Target, a DUF937 domain-containing protein: MNLEALLGLLQGQDLGQLAEQVGGNEGQVKNGVMAALPAMLTALSKNTGTEKGAQELNNALETKHDGSILNNLSGYLSNPDLKDGAGILNHLFGSQTSNVANAVSQSSGLDSNGSMKMLQMLAPVLMGMLGQQKKQNNLDAEGIGNLTSMLASNFGSEAGASGIMEAVTNLLDANKDGNVMDDIMGMVGKLFGGSK

Starting design, a 91-residue minibinder: SKKYILKKIEKNINKMMKLLIKQGLIEKALKLHTFVVLIQRGKFTVEDAELLLEVAELIVKFVKKNFSNGEEYEKIYKEIKKLVKEFKKAN

Backbone model:
């Protein structure tokens, strides 16, 4: 699936529902989707560039995101699961989540709150799309990694998408103390967490 | 140069992949993507180039049988075929 195919799943009625939820007009929402989906795919592609990350995504698609959300997308958009979306965004962007929302805001004209809500609403939809493709094409973890890489590569030819994808890459590559070191220290803590 | 020829092959593979993705032919697009990865890693051989032509030709035949836009695919295939000939001469 490319960006046009992903937008094709969001028909005019769905864009209207999304606009009401995020507080924008349909033009801003369309531009927001055009920024949000490439941003999330960039992070997915980077995360699945490792065997561990590809296996984690594959497991999430098998257990949580099988594509059933797409069977009633309009119903979902009317009552979105923002907690699931926030959890996905935390895995994708970590502490950079608000910076990504600001980049979507600048690209779309939505305000920062609307852009964050859009990301939260669309993250489960994107995962559902990937889960559907996993089922239809019988993809394993390596296949899912190749799928995210292929989709991210295809956004490079879309107007405007390369700018957001570069921004997200830079945010994720930021060499700051924090999330990586905290993950390592968390693992060490688990190994030594017993009292005796 | 050999590197420049490979960039052109990659560009044309991506053109065919875009058409396949747009038409929902994801498995065929993923098969072509394998060759893009080989080019990007500097591991694309003459044998890979011959396999690419076989895969691309099968895709064109499939699209011509099942869809109305087979000519778009055929134009891309012919360009890939020209570029593979140049790649083989450089090796």
């Amino acid at each position: 699936m490319n960006l046009e195919a992903l937008l094709g799943l969001l028909q005019g009625q769905d864009l209207g529902q999304l606009a009401e939820q995020v507080g924008g007009n349909e033009g801003q929402v369309k531009n927001g989707v055009m920024a949000a989906l490439p941003a999330m795919l960039t992070a997915l592609s980077k995360n699945t560039g490792t065997e561990k990350g590809a296996q984690e995504l594959n497991n999430a698609l098998e257990t949580k995101h099988d594509g059933s959300i797409l069977n009633n997308l309009s119903g979902y958009l009317s009552n979105p699961d923002l907690k699931d979306g926030a959890g996905i965004l935390n895995h994708l962007f970590g502490s950079q989540t608000s910076n990504v929302a600001n980049a979507v805001s600048q690209s779309s004209g939505l305000d920062s709150n609307g852009s964050m809500k859009m990301l939260q609403m669309l993250a489960p939809v994107l995962m559902g799309m990937l889960g559907q493709q996993k089922k239809q094409n019988n993809l394993d973890a390596e296949g899912i990694g190749n799928l995210t890489s292929m989709l991210a590569s295809n956004f490079g030819s879309e107007a405007g998408a390369s700018g957001i994808m570069e921004a997200v890459t830079n945010l994720l590559d930021a060499n700051k103390d924090g999330n990586v070191m905290d993950d390592i220290m968390g693992m060490v803590g688990k190994l030594f967490g017993g009292s005796k | 140069s050999k590197k420049y020829i490979l960039k052109k092959i990659e560009k044309n593979i991506n053109k065919m992949m875009k058409l396949l993705i747009k038409q929902g032919l994801i498995e065929k697009a993923l098969k072509l993507h394998t060759f893009v990865v080989l080019i990007q890693r500097g591991k694309f051989t003459v044998e890979d180039a011959e396999l690419l032509l076989e895969v691309a030709e099968l895709i064109v035949k499939f699209v011509k049988k099942n869809f109305s836009n087979g000519e778009e695919y055929e134009k891309i295939y012919k360009e890939i075929k020209k570029l593979v000939k140049e790649f083989k001469k450089a090796n």

The site on the target is mostly helical, bringing together residues near the N-terminus and the stretch from Gln133 to Glu158. It mixes nonpolar side chains (Leu3, Leu139, Leu147, Met150) with polar ones (Asn137, Ser149, Asn154). All structures and binding effects described here are computed, not measured in the laboratory. Each variant mutates the template, the best binder so far, and is compared with it.

## Variant 1: His33Ala

His33Ala removes an imidazole from binder helix 2. The starting design cannot be placed reliably on the target, so the histidine's partners are unknown. The mutation is predicted to weaken binding. The variant's placement is also uncertain, leaving no contacts to explain the loss, and His33 stays.

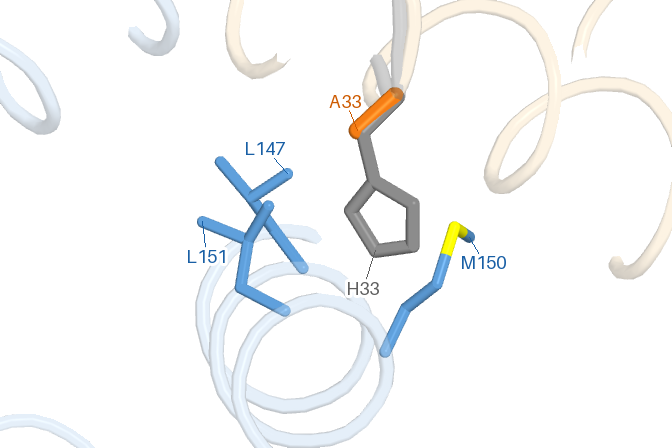
His33Ala near target Leu147, Met150 and Leu151, with the old binder overlaid on the new pose (old side chain gray, new orange, target residues blue). Here and below, any dashes link polar atoms that lie close in one sampled model; the text goes by what most predictions agree on, which may be fewer bonds.

## Variant 2: Ala29Lys

Ala29Lys puts a long, charged side chain on helix 2, replacing a methyl group whose contacts are undefined. The modelled binder holds the target more loosely than the template does. No dependable pose emerges, though lysine may be too large or polar here. Ala29 is kept.

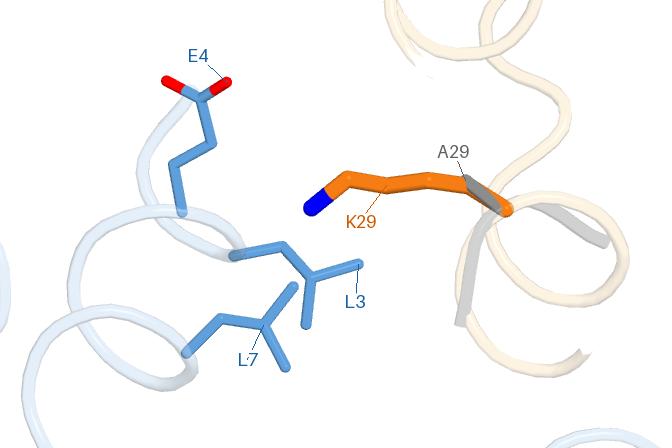
Ala29Lys near target Leu3, Glu4 and Leu7, with the old binder overlaid on the new pose.

## Variant 3: Ile21Tyr

Ile21Tyr introduces an aromatic ring on helix 1, where the isoleucine has no assignable partners. For predicted binding, the mutation is detrimental. The complex remains too uncertain to show why, and the starting design remains the template.

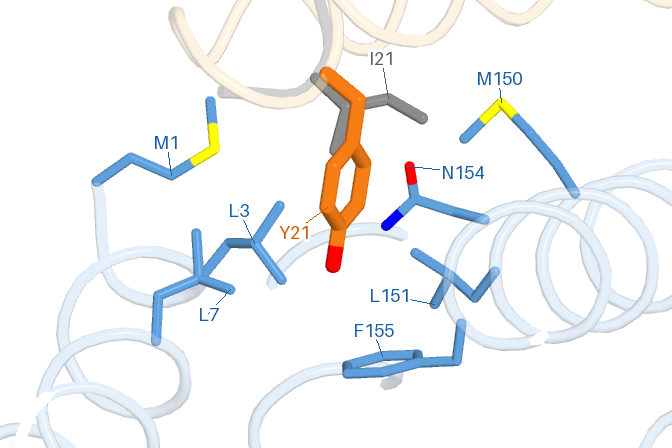
Ile21Tyr with target Leu3, Leu7, Met150, Leu151 and Asn154.

## Variant 4: Met17Ile

Met17Ile exchanges a flexible helix 1 residue, also without known contacts, for a shorter, branched one. The mutation improves computed affinity. The binder now adopts a well-defined pose, with Ile17 against target Met150 and Asn154. A compact, more rigid hydrophobic group probably fits this surface better. This variant becomes the template.

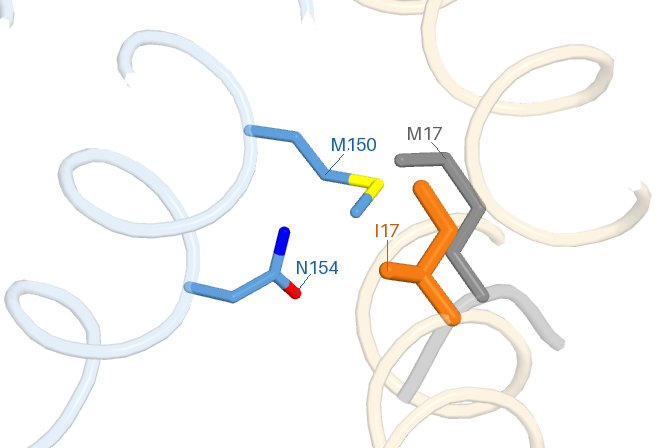
Met17Ile with target Met150 and Asn154.

## Variant 5: Ile21Leu

Ile21Leu moves the branch point of a helix 1 side chain that rests on target Leu3 and Met150. It is expected to weaken binding. The pose becomes uncertain, and since both residues are similar in size and hydrophobicity, shape is the likely cause. Ile21 is retained.

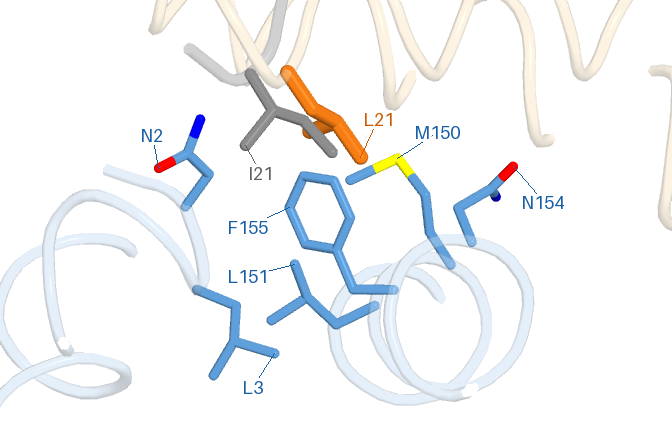
Ile21Leu with target Leu3, Met150, Leu151 and Asn154.

## Variant 6: His33Ser

His33Ser shortens a helix 2 residue that lies against target Met150 and hydrogen-bonds to its backbone and to target Ser149. The binder is predicted to hold on far more loosely than the template. It loses its defined placement, plausibly because serine cannot span those partners or replace the ring's packing. His33 stays.

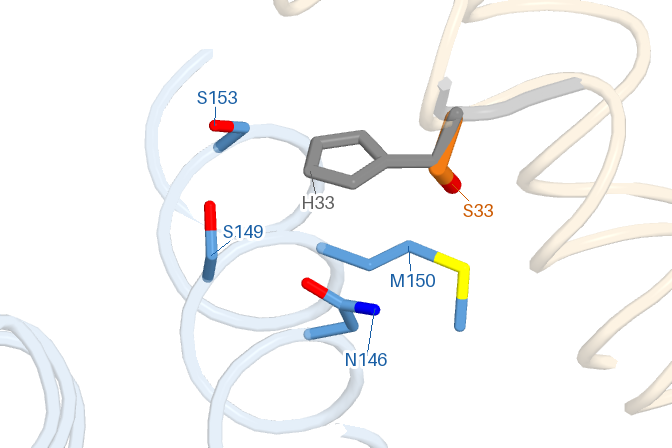
His33Ser overlaid on the template's pose, with target Asn146, Ser149, Met150 and Ser153.

## Variant 7: Ile21Tyr

Ile21Tyr is now made alongside Ile17, in a template where Ile21 contacts target Leu3 and Met150. Its modelled effect on binding is strongly detrimental. No reliable complex results, suggesting that a bulky ring with a polar tip fits poorly against these nonpolar residues. The template is unchanged.

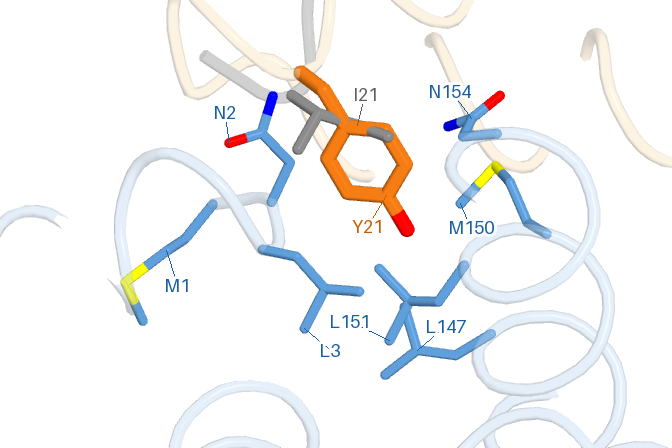
Ile21Tyr with target Leu3, Leu147, Met150 and Leu151.

## Variant 8: Leu30Ile

Leu30Ile alters the helix 2 residue that sits against target Leu139, Asn146 and Met150. The mutation lowers predicted affinity. Its new contacts cannot be established, but branching nearer the backbone may spoil the fit or suit the helix less well. Leu30 is kept.

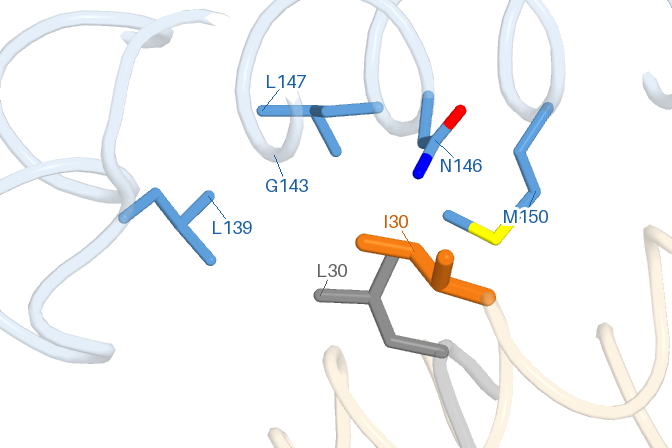
Leu30Ile with target Leu139, Asn146, Leu147 and Met150.

## Variant 9: Lys18Arg

Lys18Arg preserves the charge of a helix 1 residue that contacts target Asn154 and hydrogen-bonds to target Ser157. It is predicted to strengthen binding. Arg18 still meets Asn154 but lacks the bond to Ser157 in this model, so the contacts do not explain the gain. Arg18 joins Ile17 in the template.

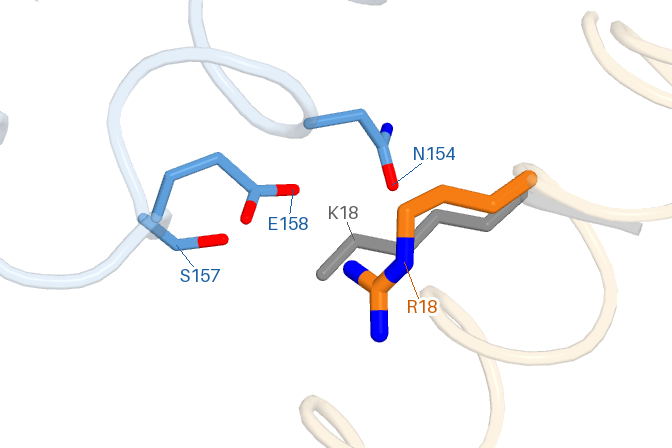
Lys18Arg with target Asn154, Ser157 and Glu158.

## Variant 10: Ile17His

Ile17His places a polar ring on helix 1, where isoleucine leans on target Met150. The binder's computed hold is much looser than the template's. Its position on the target becomes unclear, and imidazole is probably a poor substitute for a compact aliphatic group beside the methionine. Ile17 remains.

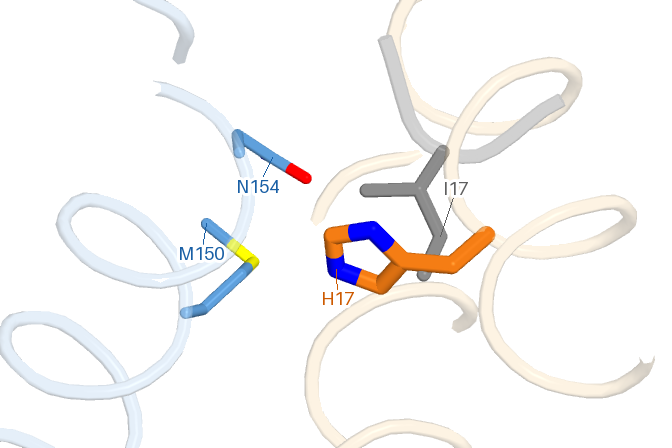
Ile17His with target Met150 and Asn154.

## Variant 11: His33Arg

His33Arg replaces the helix 2 histidine that bridges target Ser149 and the Met150 backbone. For binding, the change is predicted to be detrimental. Arg33 touches both residues and keeps the hydrogen bond to Ser149, but not the one to the backbone. Binder Asn14 also loses its hydrogen bond and packing with target Asn154, suggesting that the longer side chain shifts the interface. His33 is retained.

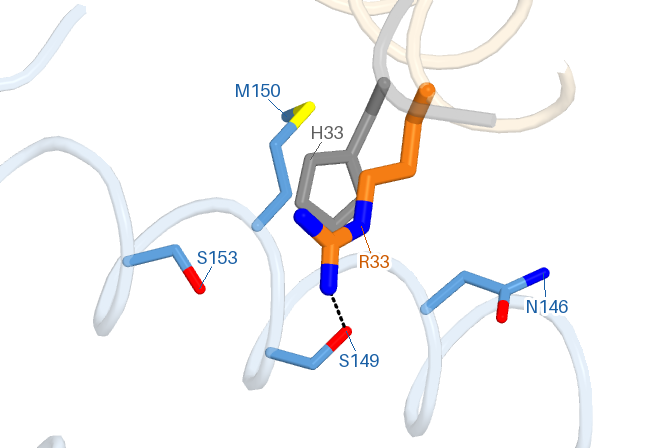
His33Arg with target Asn146, Ser149, Met150 and Ser153.

## Variant 12: Ile26Lys

Ile26Lys adds a charge early in helix 2, where isoleucine abuts target Asn137. The mutation sharply reduces expected affinity. The variant has no trustworthy pose, perhaps because a flexible lysine that prefers water cannot reproduce the branched side chain's packing. Ile26 stays.

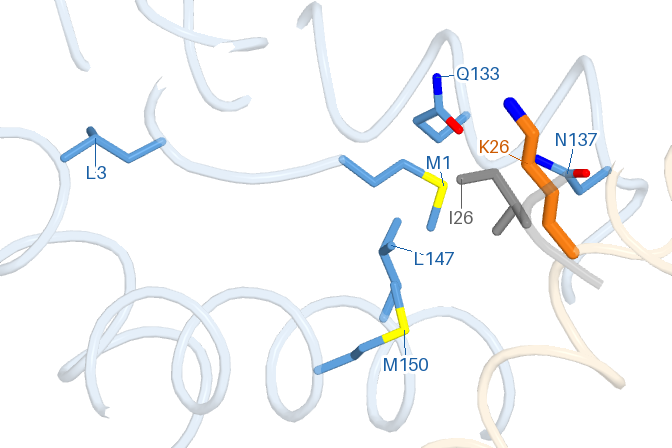
Ile26Lys with target Leu3, Gln133, Asn137, Leu147 and Met150.

## Variant 13: Glu27Lys

Glu27Lys reverses the charge of a helix 2 residue that only grazes target Asn137. The mutation strengthens modelled binding. Lys27 settles against Asn137 and hydrogen-bonds to its backbone, while binder His33 gains packing with target Ser149. Lysine can donate a hydrogen bond to a backbone carbonyl, as glutamate cannot, which probably accounts for the benefit. Lys27 is carried forward.

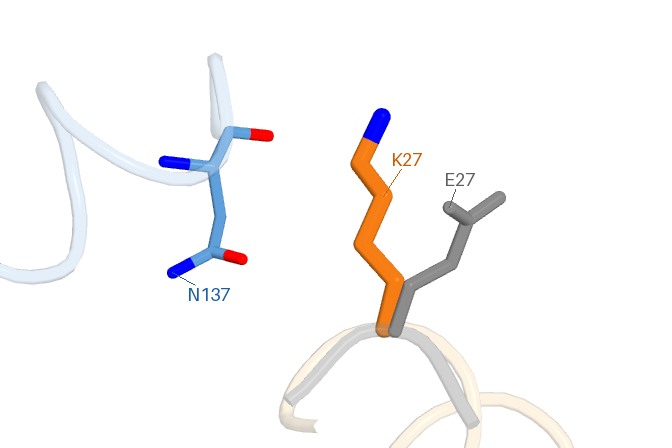
Glu27Lys with target Asn137.

## Variant 14: Leu30Phe

Leu30Phe enlarges the helix 2 side chain now nestled among target Leu139, Asn146, Leu147 and Met150. The binder is expected to grip the target far more loosely than the template does. Its docking becomes unreliable, and the ring may be too large or flat for a patch that suits leucine. Leu30 remains.

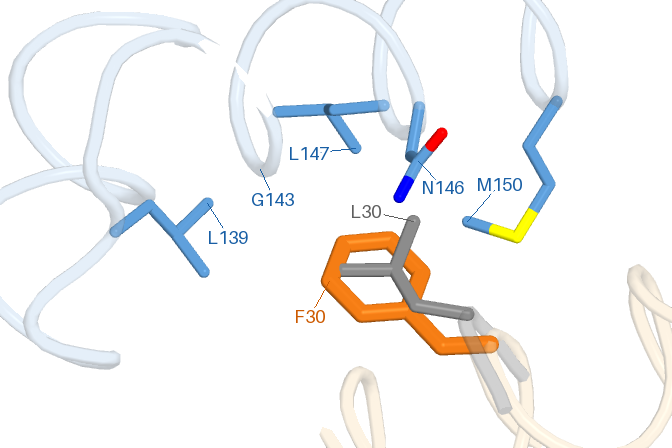
Leu30Phe with target Leu139, Gly143, Asn146, Leu147 and Met150.

## Variant 15: Gly24Asn

Gly24Asn adds an amide to the loop between helices 1 and 2, where glycine makes only faint contact with target Met1. The computed effect on binding is beneficial. Asn24 hydrogen-bonds to target Gln133. Asparagine tolerates many turn conformations favored by glycine, so it may add this bond without straining the loop. Asn24 enters the template.

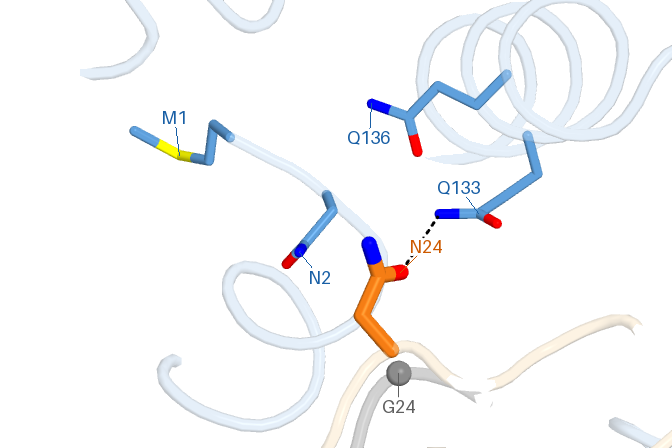
Gly24Asn with target Met1, Asn2, Gln133 and Gln136.

## Variant 16: Ile21Leu

Ile21Leu is repeated on the updated template, in which Ile21 still rests on target Leu3 and Met150. It weakens predicted affinity. Leu21 loses Leu3 and merely brushes target Met150, Leu151 and Asn154, and the bond from binder Asn24 to target Gln133 disappears. The altered branching seems to loosen both local packing and the nearby loop contact. Ile21 is kept.

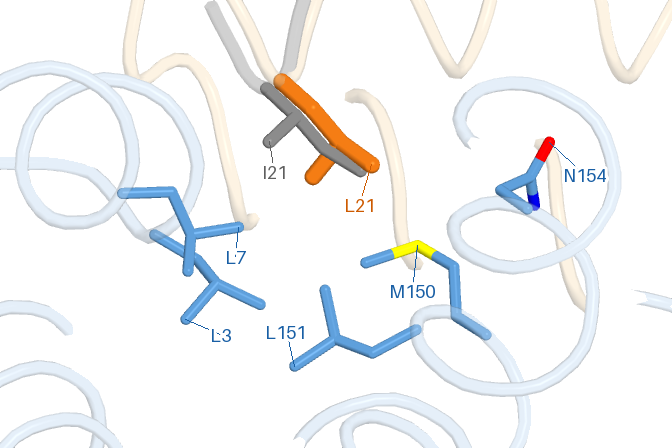
Ile21Leu with target Leu3, Leu7, Met150, Leu151 and Asn154.

## The resulting design

The best design is variant 15, which carries Met17Ile, Lys18Arg, Gly24Asn and Glu27Lys. It is predicted to bind far better than the starting design, through a confidently modelled interface.

Final sequence: SKKYILKKIEKNINKMIRLLIKQNLIKKALKLHTFVVLIQRGKFTVEDAELLLEVAELIVKFVKKNFSNGEEYEKIYKEIKKLVKEFKKAN

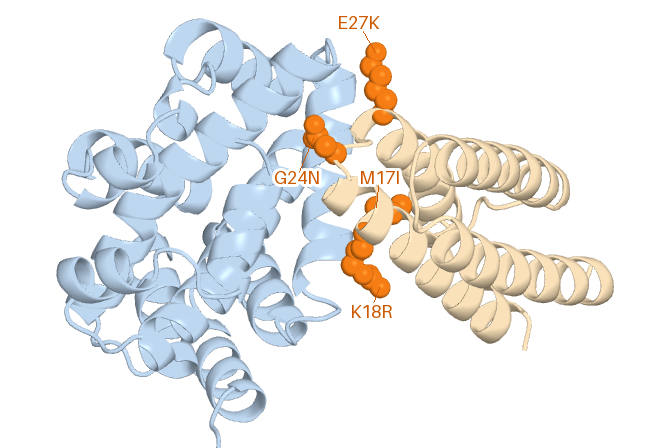
The whole final complex, with the target pale blue, the binder pale orange and side chains that differ from the start as orange spheres.

The predictions favor a closely fitted aliphatic surface around target Met150, supplied by binder Ile17, Ile21, Ala29 and Leu30. Ile21 extends it to target Leu3, and Leu30 to target Leu139 and Leu147. Hydrophobicity alone appears insufficient, since position 21 prefers isoleucine to leucine and position 30 prefers the reverse. Beside this cluster, binder His33 bonds to target Ser149 and the Met150 backbone, and outperforms both shorter and longer replacements.

Around the edge, the models favor side chains that can donate hydrogen bonds. Binder Asn14 pairs with target Asn154, Asn24 with target Gln133, and Lys27 with the backbone of target Asn137, a residue that binder Ile26 also contacts. In the final model, binder Arg18 bonds to target Asn154 and Ser157 and lies against Glu158. The predictions argue against aromatic rings at binder positions 17, 21 and 30, lysine at 26 or 29, and exchanging His33 for alanine, serine or arginine.